The target is an acylphosphatase from Alphaproteobacteria.

Target sequence: MFKINIYGKVQGVSYRAWFKKTAELMDIRGCVYNNDDGSVEALVNCNKEELIKLIGLCHQGSKLSEVNRVEYYLLSDIPLIKNQKGFIIKY

Starting nanobody, numbered sequentially along its chain: QVQLQESGGGLVQPGGSLRLSCAASGTTFRSLPMGWYRQAPGKERELVASILDDGTAIYAESVEGRFTISRDNVKNTLYLQMNSLKPEDTAMYYCRDLFYGSWGQGTQVTVSS

Here is the predicted structure of the unmutated complex.
Amino acid sequence: MFKINIYGKVQGVSYRAWFKKTAELMDIRGCVYNNDDGSVEALVNCNKEELIKLIGLCHQGSKLSEVNRVEYYLLSDIPLIKNQKGFIIKY
Amino acid sequence: QVQLQESGGGLVQPGGSLRLSCAASGTTFRSLPMGWYRQAPGKERELVASILDDGTAIYAESVEGRFTISRDNVKNTLYLQMNSLKPEDTAMYYCRDLFYGSWGQGTQVTVSS
């Protein structure tokens, strides 16, 4: 399980909707939400190969987004996300 | 900002070997996650190999066991050792910085008898 942090012009530009759609196409479970610092954060249940493909796509993002950098972190299994069906936006 | 320059491509016979290099400049020094991608004519650009910031190497199934990704943090250079090359490996090869998302210009690899 991984946490992804996306920095740049990524809030208010449909980035989370883009992320959700992208994760669904890759059959990745998890969630995405806005952080108070202006970044977007996602929790994803995927392997390392899927993670790297997803990180690559995150630099493109939604049409109006401008991504400055993408960071990722390995997480321990989190039961709430591990058992979740599909991919959701958290508010 | 990171600038990336690939080198080491060329024409090689099936079964041959090549070593690609990617020189990175304009970065302040941490081990950034990096990757090699390739694009064959008429196809989408695809991930070939990546190296994570902790040194973990990840390979596409089509190249596993034949290609080796490595880096030299002193020279700030990423490598792709390509062995047992096949015609299917013919493509433009690109280096990518996965932290900032920067691309290199590419180096051509052609595997042909």

Every structure described here, and every gain, loss or lack of change in binding, is computed rather than measured.

## Mutant 1: position 101

The first edit is leucine in place of the binder's Gly101, a CDR3 residue that grazes the target's His59. The modelled interaction gets much weaker, and no reliable binding arrangement emerges. There may be too little room for a side chain here.

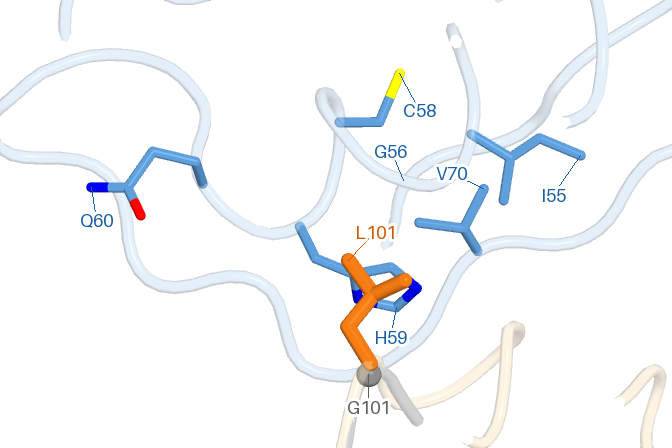
Leucine in place of Gly101 (new side chain orange, old gray), overlaid on the earlier pose near target residues Ile55, Gly56 and His59 (blue). Only one of the repeated predictions is pictured each time, with dashes for its possible hydrogen bonds; the text follows the consensus of the predictions, so the two can differ.

## Mutant 2: position 99

Aspartate goes in place of Phe99 in CDR3, which lies against the target's Arg69 and Glu71 and forms a backbone-to-backbone hydrogen bond with its Val70. This greatly weakens the modelled interaction, leaving the binder's placement uncertain. Aspartate probably covers too little of this strand and may repel Glu71.

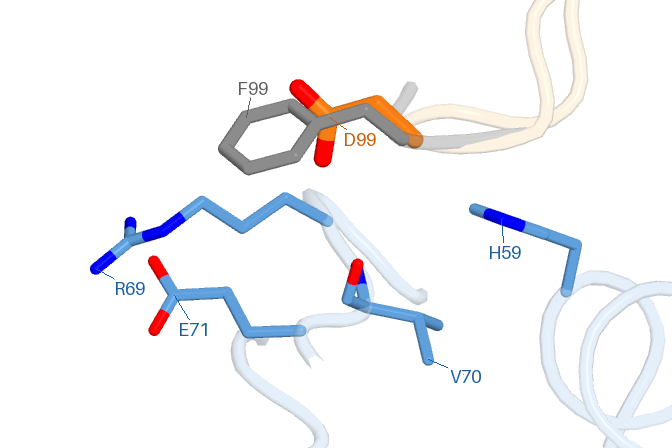
Aspartate in place of Phe99, overlaid on the earlier pose beside target Arg69, Val70 and Glu71.

## Mutant 3: position 53

This mutant has serine in place of Asp53, a CDR2 residue that hydrogen-bonds to the target's Tyr72 through both backbone and side chain. The modelled interaction becomes far weaker, with no dependable pose. Serine, shorter and uncharged, may not support the same bonding.

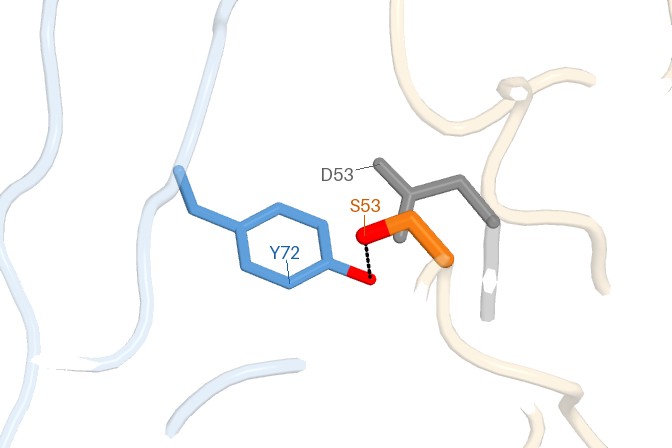
Serine in place of Asp53, with target Tyr72.

## Mutant 4: position 100

Methionine is tried in place of Tyr100, which rests on the target's Arg69 from CDR3. The modelled interaction probably gets weaker. Methionine only brushes target His59, Asn68 and Arg69, suggesting that a flat ring suits the arginine better than a flexible chain.

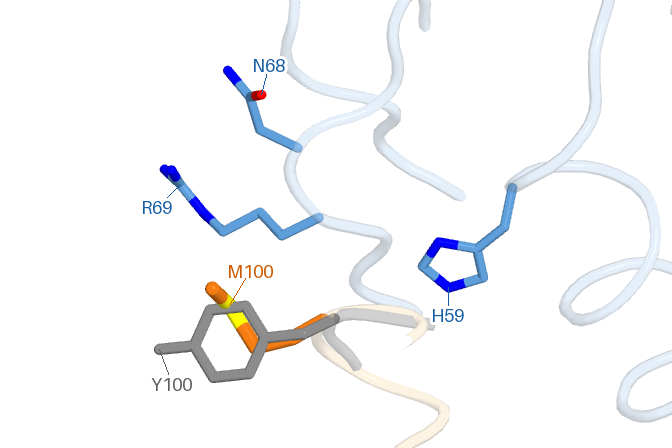
Methionine in place of Tyr100, with target His59, Asn68 and Arg69.

## Mutant 5: position 96

The edit is serine in place of Arg96, which reaches from CDR3 to hydrogen-bond with the backbone of Gly56 in the target's helix. The result is a much weaker modelled interaction and no convincing complex. Serine is presumably too short to make that bond.

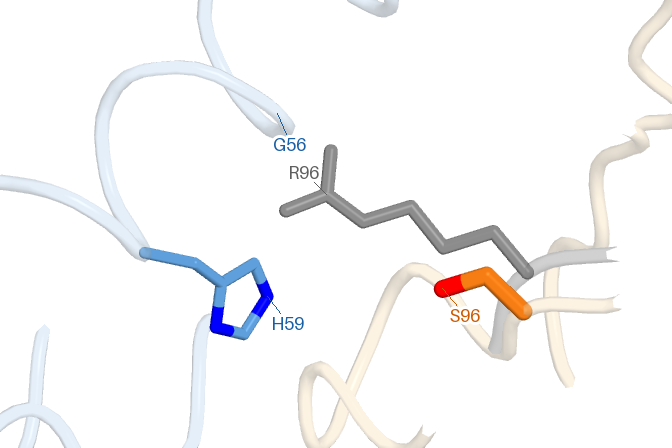
Serine in place of Arg96, with target Gly56 and His59.

## Mutant 6: position 100

Arginine goes in place of Tyr100, the ring lying on the target's Arg69. The modelled interaction weakens sharply, and the binder cannot be placed with confidence. Besides removing the ring, the edit puts two positive charges close together, a likely added cost.

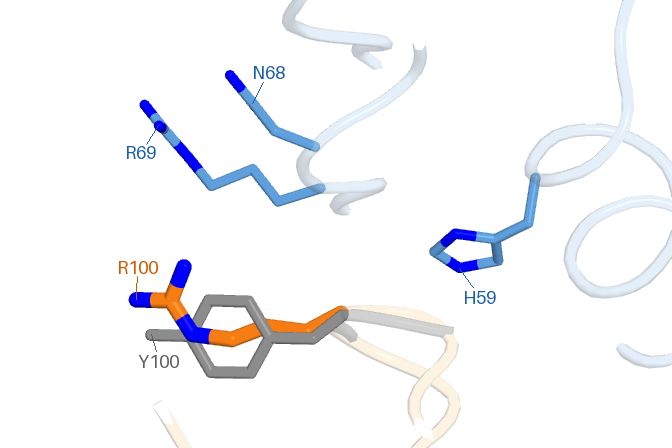
Arginine in place of Tyr100, with target His59, Asn68 and Arg69.

## Mutant 7: position 33

In CDR1, threonine goes in place of Pro33, which sits against the target's Tyr72. The modelled interaction gets stronger, and this mutant becomes the best design so far. Thr33 hydrogen-bonds to Tyr72, and the binder's Leu98 gains contact with target Ile55. Threonine likely helps by adding a hydrogen-bonding group while staying compact.

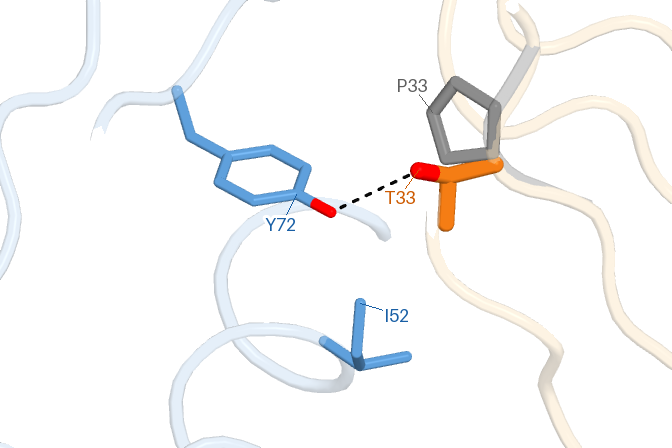
Threonine in place of Pro33, with target Ile52 and Tyr72.

## Mutant 8: position 99

Tyrosine is tried in place of Phe99, which covers the target's Arg69 and Glu71 and pairs with the backbone of its Val70. Again the modelled interaction strengthens, and the edit joins Thr33 in the best design so far. Tyr99 keeps these contacts and adds hydrogen bonds to Arg69 and Glu71. Its hydroxyl can both donate and accept, which seems well suited to this oppositely charged pair.

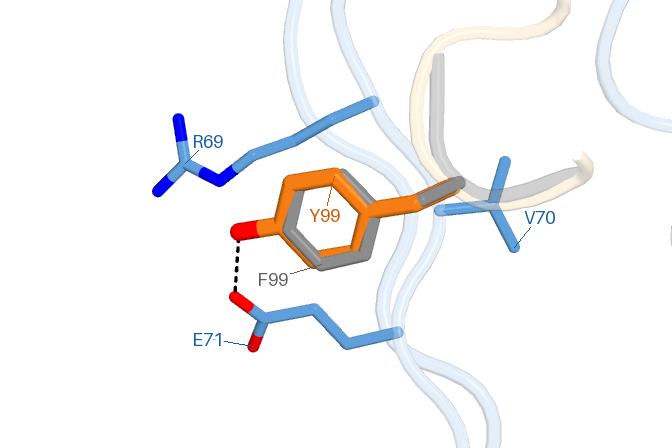
Tyrosine in place of Phe99, with target Arg69, Val70 and Glu71.

## Mutant 9: position 99

This mutant carries tryptophan in place of Tyr99, which contacts the target's Arg69, Val70 and Glu71. Its modelled interaction is far weaker, with no trustworthy pose. The larger ring lacks the hydroxyl and may fit the strand poorly.

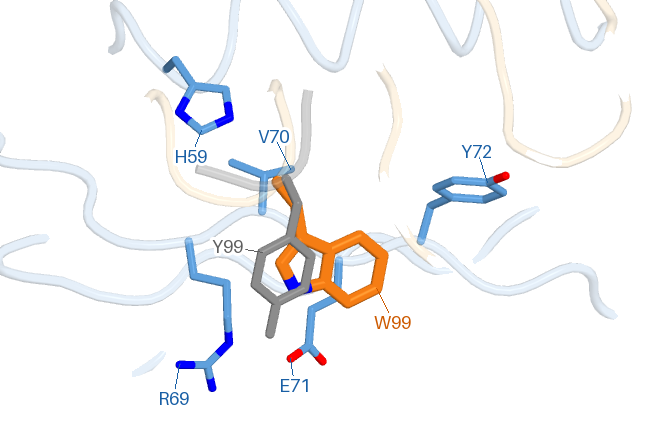
Tryptophan in place of Tyr99, with target residues Arg69 through Tyr72.

## Mutant 10: position 99

Aspartate goes in place of Tyr99 and its hydrogen-bonding ring over the target's Arg69 and Glu71. The modelled interaction falls steeply, and no clear binding mode is found. As in mutant 2, any attraction to Arg69 apparently cannot make up for the missing ring.

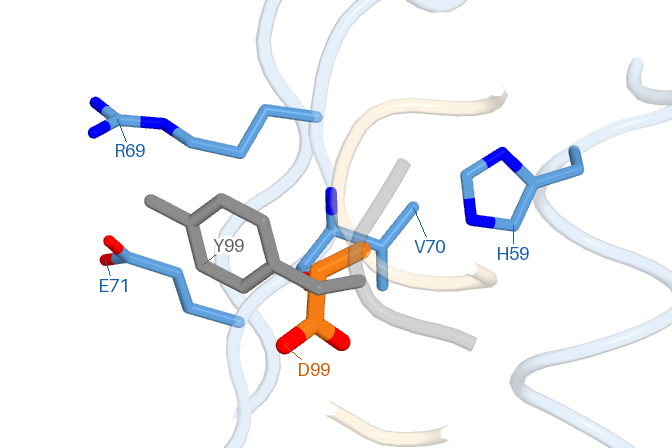
Aspartate in place of Tyr99, with target Arg69, Val70 and Glu71.

## Mutant 11: position 50

The edit is glycine in place of Ser50, a CDR2 residue in marginal contact with the target's Ile52. The modelled interaction grows stronger, so Gly50 joins Thr33 and Tyr99 in the best design so far. Glycine itself hardly touches Ile52, but the binder's Thr33 now packs against it, while Asp53 gains packing and regains a backbone hydrogen bond with target Tyr72. Removing the side chain may let its neighbours settle closer.

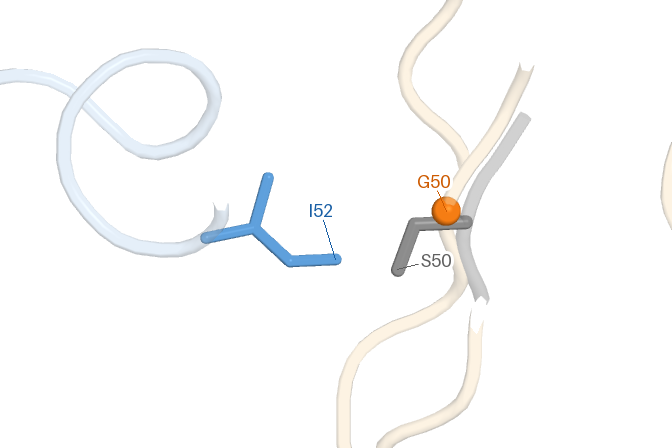
Glycine in place of Ser50, with target Ile52.

## Mutant 12: position 101

Leucine is tried in place of Gly101, which still skims the target's His59, now in the design containing Gly50. The modelled interaction gets much weaker. The binder adopts another pose in which Leu101 has no stable target contact, consistent with crowding in the original arrangement.

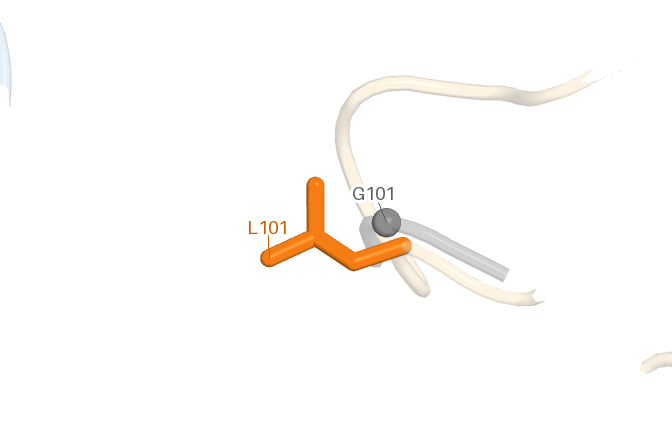
Leucine in place of Gly101, with the earlier binder overlaid on the mutant and no target residues drawn.

## Mutant 13: position 99

Histidine goes in place of Tyr99, which lies on and hydrogen-bonds to the target's Arg69 and Glu71. A large weakening of the modelled interaction follows. His99 keeps the packing and the backbone bond to target Val70, but both side-chain hydrogen bonds vanish, and the binder's Leu98 loses target Ile55. The smaller ring probably cannot reach as far as tyrosine's hydroxyl.

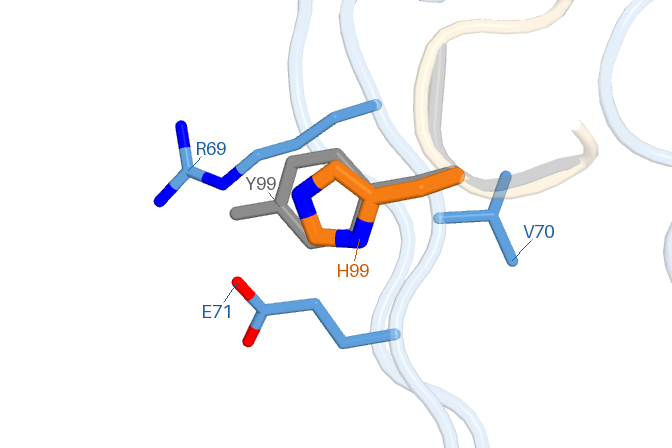
Histidine in place of Tyr99, with target Arg69, Val70 and Glu71.

## Mutant 14: position 98

This mutant has threonine in place of Leu98, a CDR3 residue that nestles against the target's Ile52 and Ile55 and hydrogen-bonds to its His59 through the backbone. The modelled interaction is greatly weakened. The pose changes, bringing Thr98 onto target Glu24 and Leu25. Threonine is likely too short and polar to hold the hydrophobic isoleucine patch.

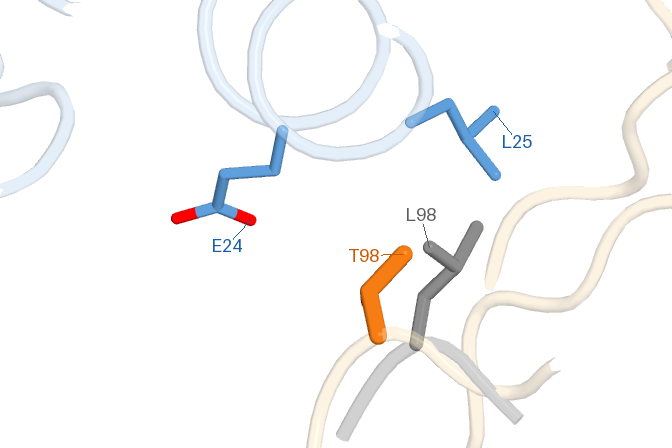
Threonine in place of Leu98, with the earlier binder overlaid on the mutant near target Glu24 and Leu25.

## Mutant 15: position 101

Alanine goes in place of Gly101, at the fringe of contact with the target's His59. The modelled interaction becomes much weaker. Ala101 packs against His59, but the binder's Leu98 loses target Ile55. Even a methyl group may displace the loop, or the loop may need a backbone shape that favours glycine; either would also explain the leucine results.

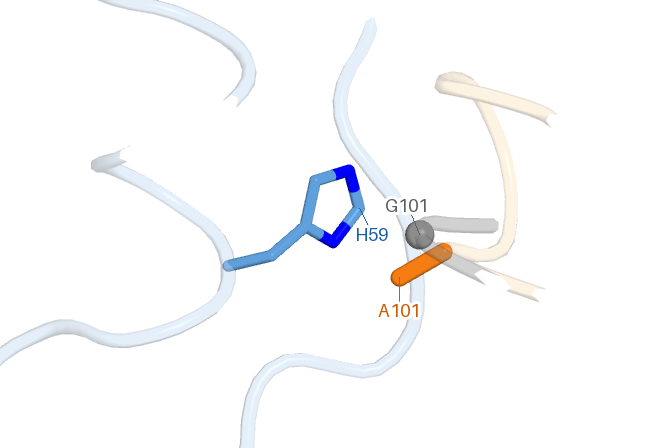
Alanine in place of Gly101, with target His59.

## Mutant 16: position 96

Leucine is tried in place of Arg96, which lies against the target's Gly56 and hydrogen-bonds to its backbone. The modelled interaction gets weaker. Leu96 scarcely reaches Gly56, and on target Ile52 the binder gains a contact from Leu47 but loses the one from Thr33. Together with the serine result, this suggests a need for both length and a hydrogen-bond donor.

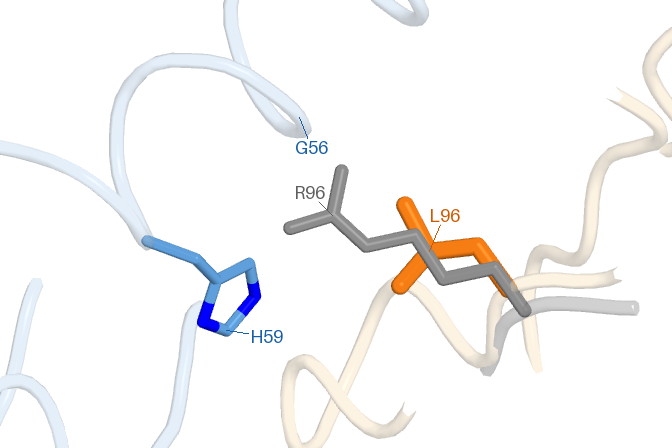
Leucine in place of Arg96, with target Gly56 and His59.

## Mutant 17: position 99

The edit is arginine in place of Tyr99, the binder's link to target Arg69, Val70 and Glu71. It leaves the modelled interaction far weaker. The binder docks differently, and Arg99 finds no lasting partner. Loss of the ring and repulsion from Arg69 may outweigh any attraction to Glu71.

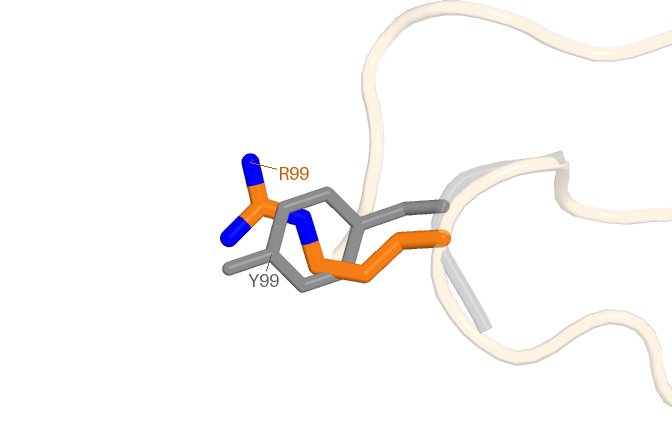
Arginine in place of Tyr99, with the earlier binder overlaid on the mutant and no target residues drawn.

## Mutant 18: position 99

Tryptophan goes in place of Tyr99, with its hydrogen bonds to the target's Arg69 and Glu71, this time alongside Gly50. The modelled interaction weakens greatly. Trp99 retains the packing and the backbone bond to target Val70 but makes neither side-chain hydrogen bond, and the binder's Thr33 loses target Ile52. Extra aromatic surface appears to be no substitute for a well-placed hydroxyl.

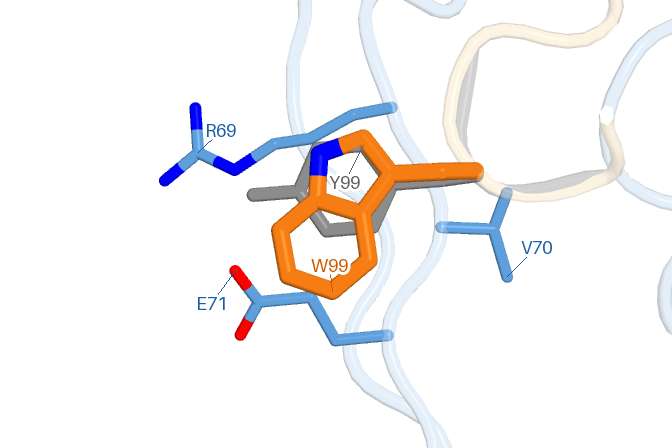
Tryptophan in place of Tyr99, with target Arg69, Val70 and Glu71.

## The best design

Mutant 11 is the best overall, with threonine in place of Pro33, glycine in place of Ser50 and tyrosine in place of Phe99. Its modelled interaction is much stronger than the starting nanobody's, and its interface is predicted with confidence.

Final sequence: QVQLQESGGGLVQPGGSLRLSCAASGTTFRSLTMGWYRQAPGKERELVAGILDDGTAIYAESVEGRFTISRDNVKNTLYLQMNSLKPEDTAMYYCRDLYYGSWGQGTQVTVSS

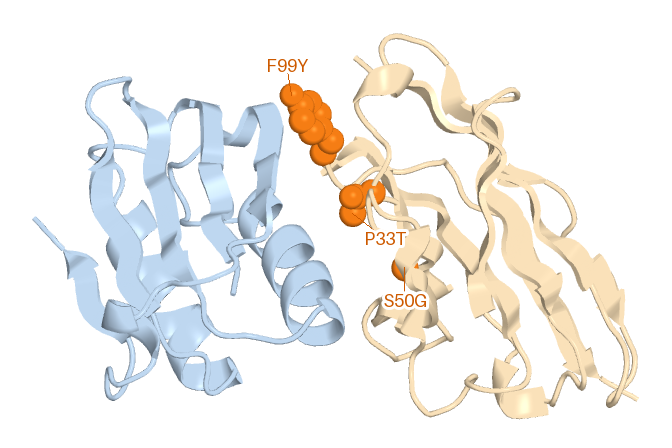
The final complex, with the target pale blue, the binder pale orange and the edited side chains as orange spheres.

## What this target wants from a binder

The predictions favour a binder that spans a helix and a neighbouring strand. On the strand, they prefer tyrosine at binder position 99, pairing with the backbone of Val70 and hydrogen-bonding to Arg69 and Glu71. Phenylalanine serves less well, and histidine, tryptophan, aspartate and arginine fare far worse. The binder's Tyr100 is probably best kept against Arg69, with arginine there to be avoided. Target Tyr72 is best met by a small hydrogen-bonding threonine at 33 and by aspartate rather than serine at 53.

On the helix, the predictions favour hydrophobic leucine rather than threonine at binder position 98, covering Ile52 and Ile55, and the long donor Arg96, reaching the backbone of Gly56 where serine and leucine fall short. The binder's Leu47, Leu52, Thr56 and Ile58 add packing along this helix, and its Asp54 forms a salt bridge with target Lys48, though none of these positions is varied. Finally, the predictions favour glycine at 50, where serine may hinder neighbouring contacts, and at 101, where even alanine is costly.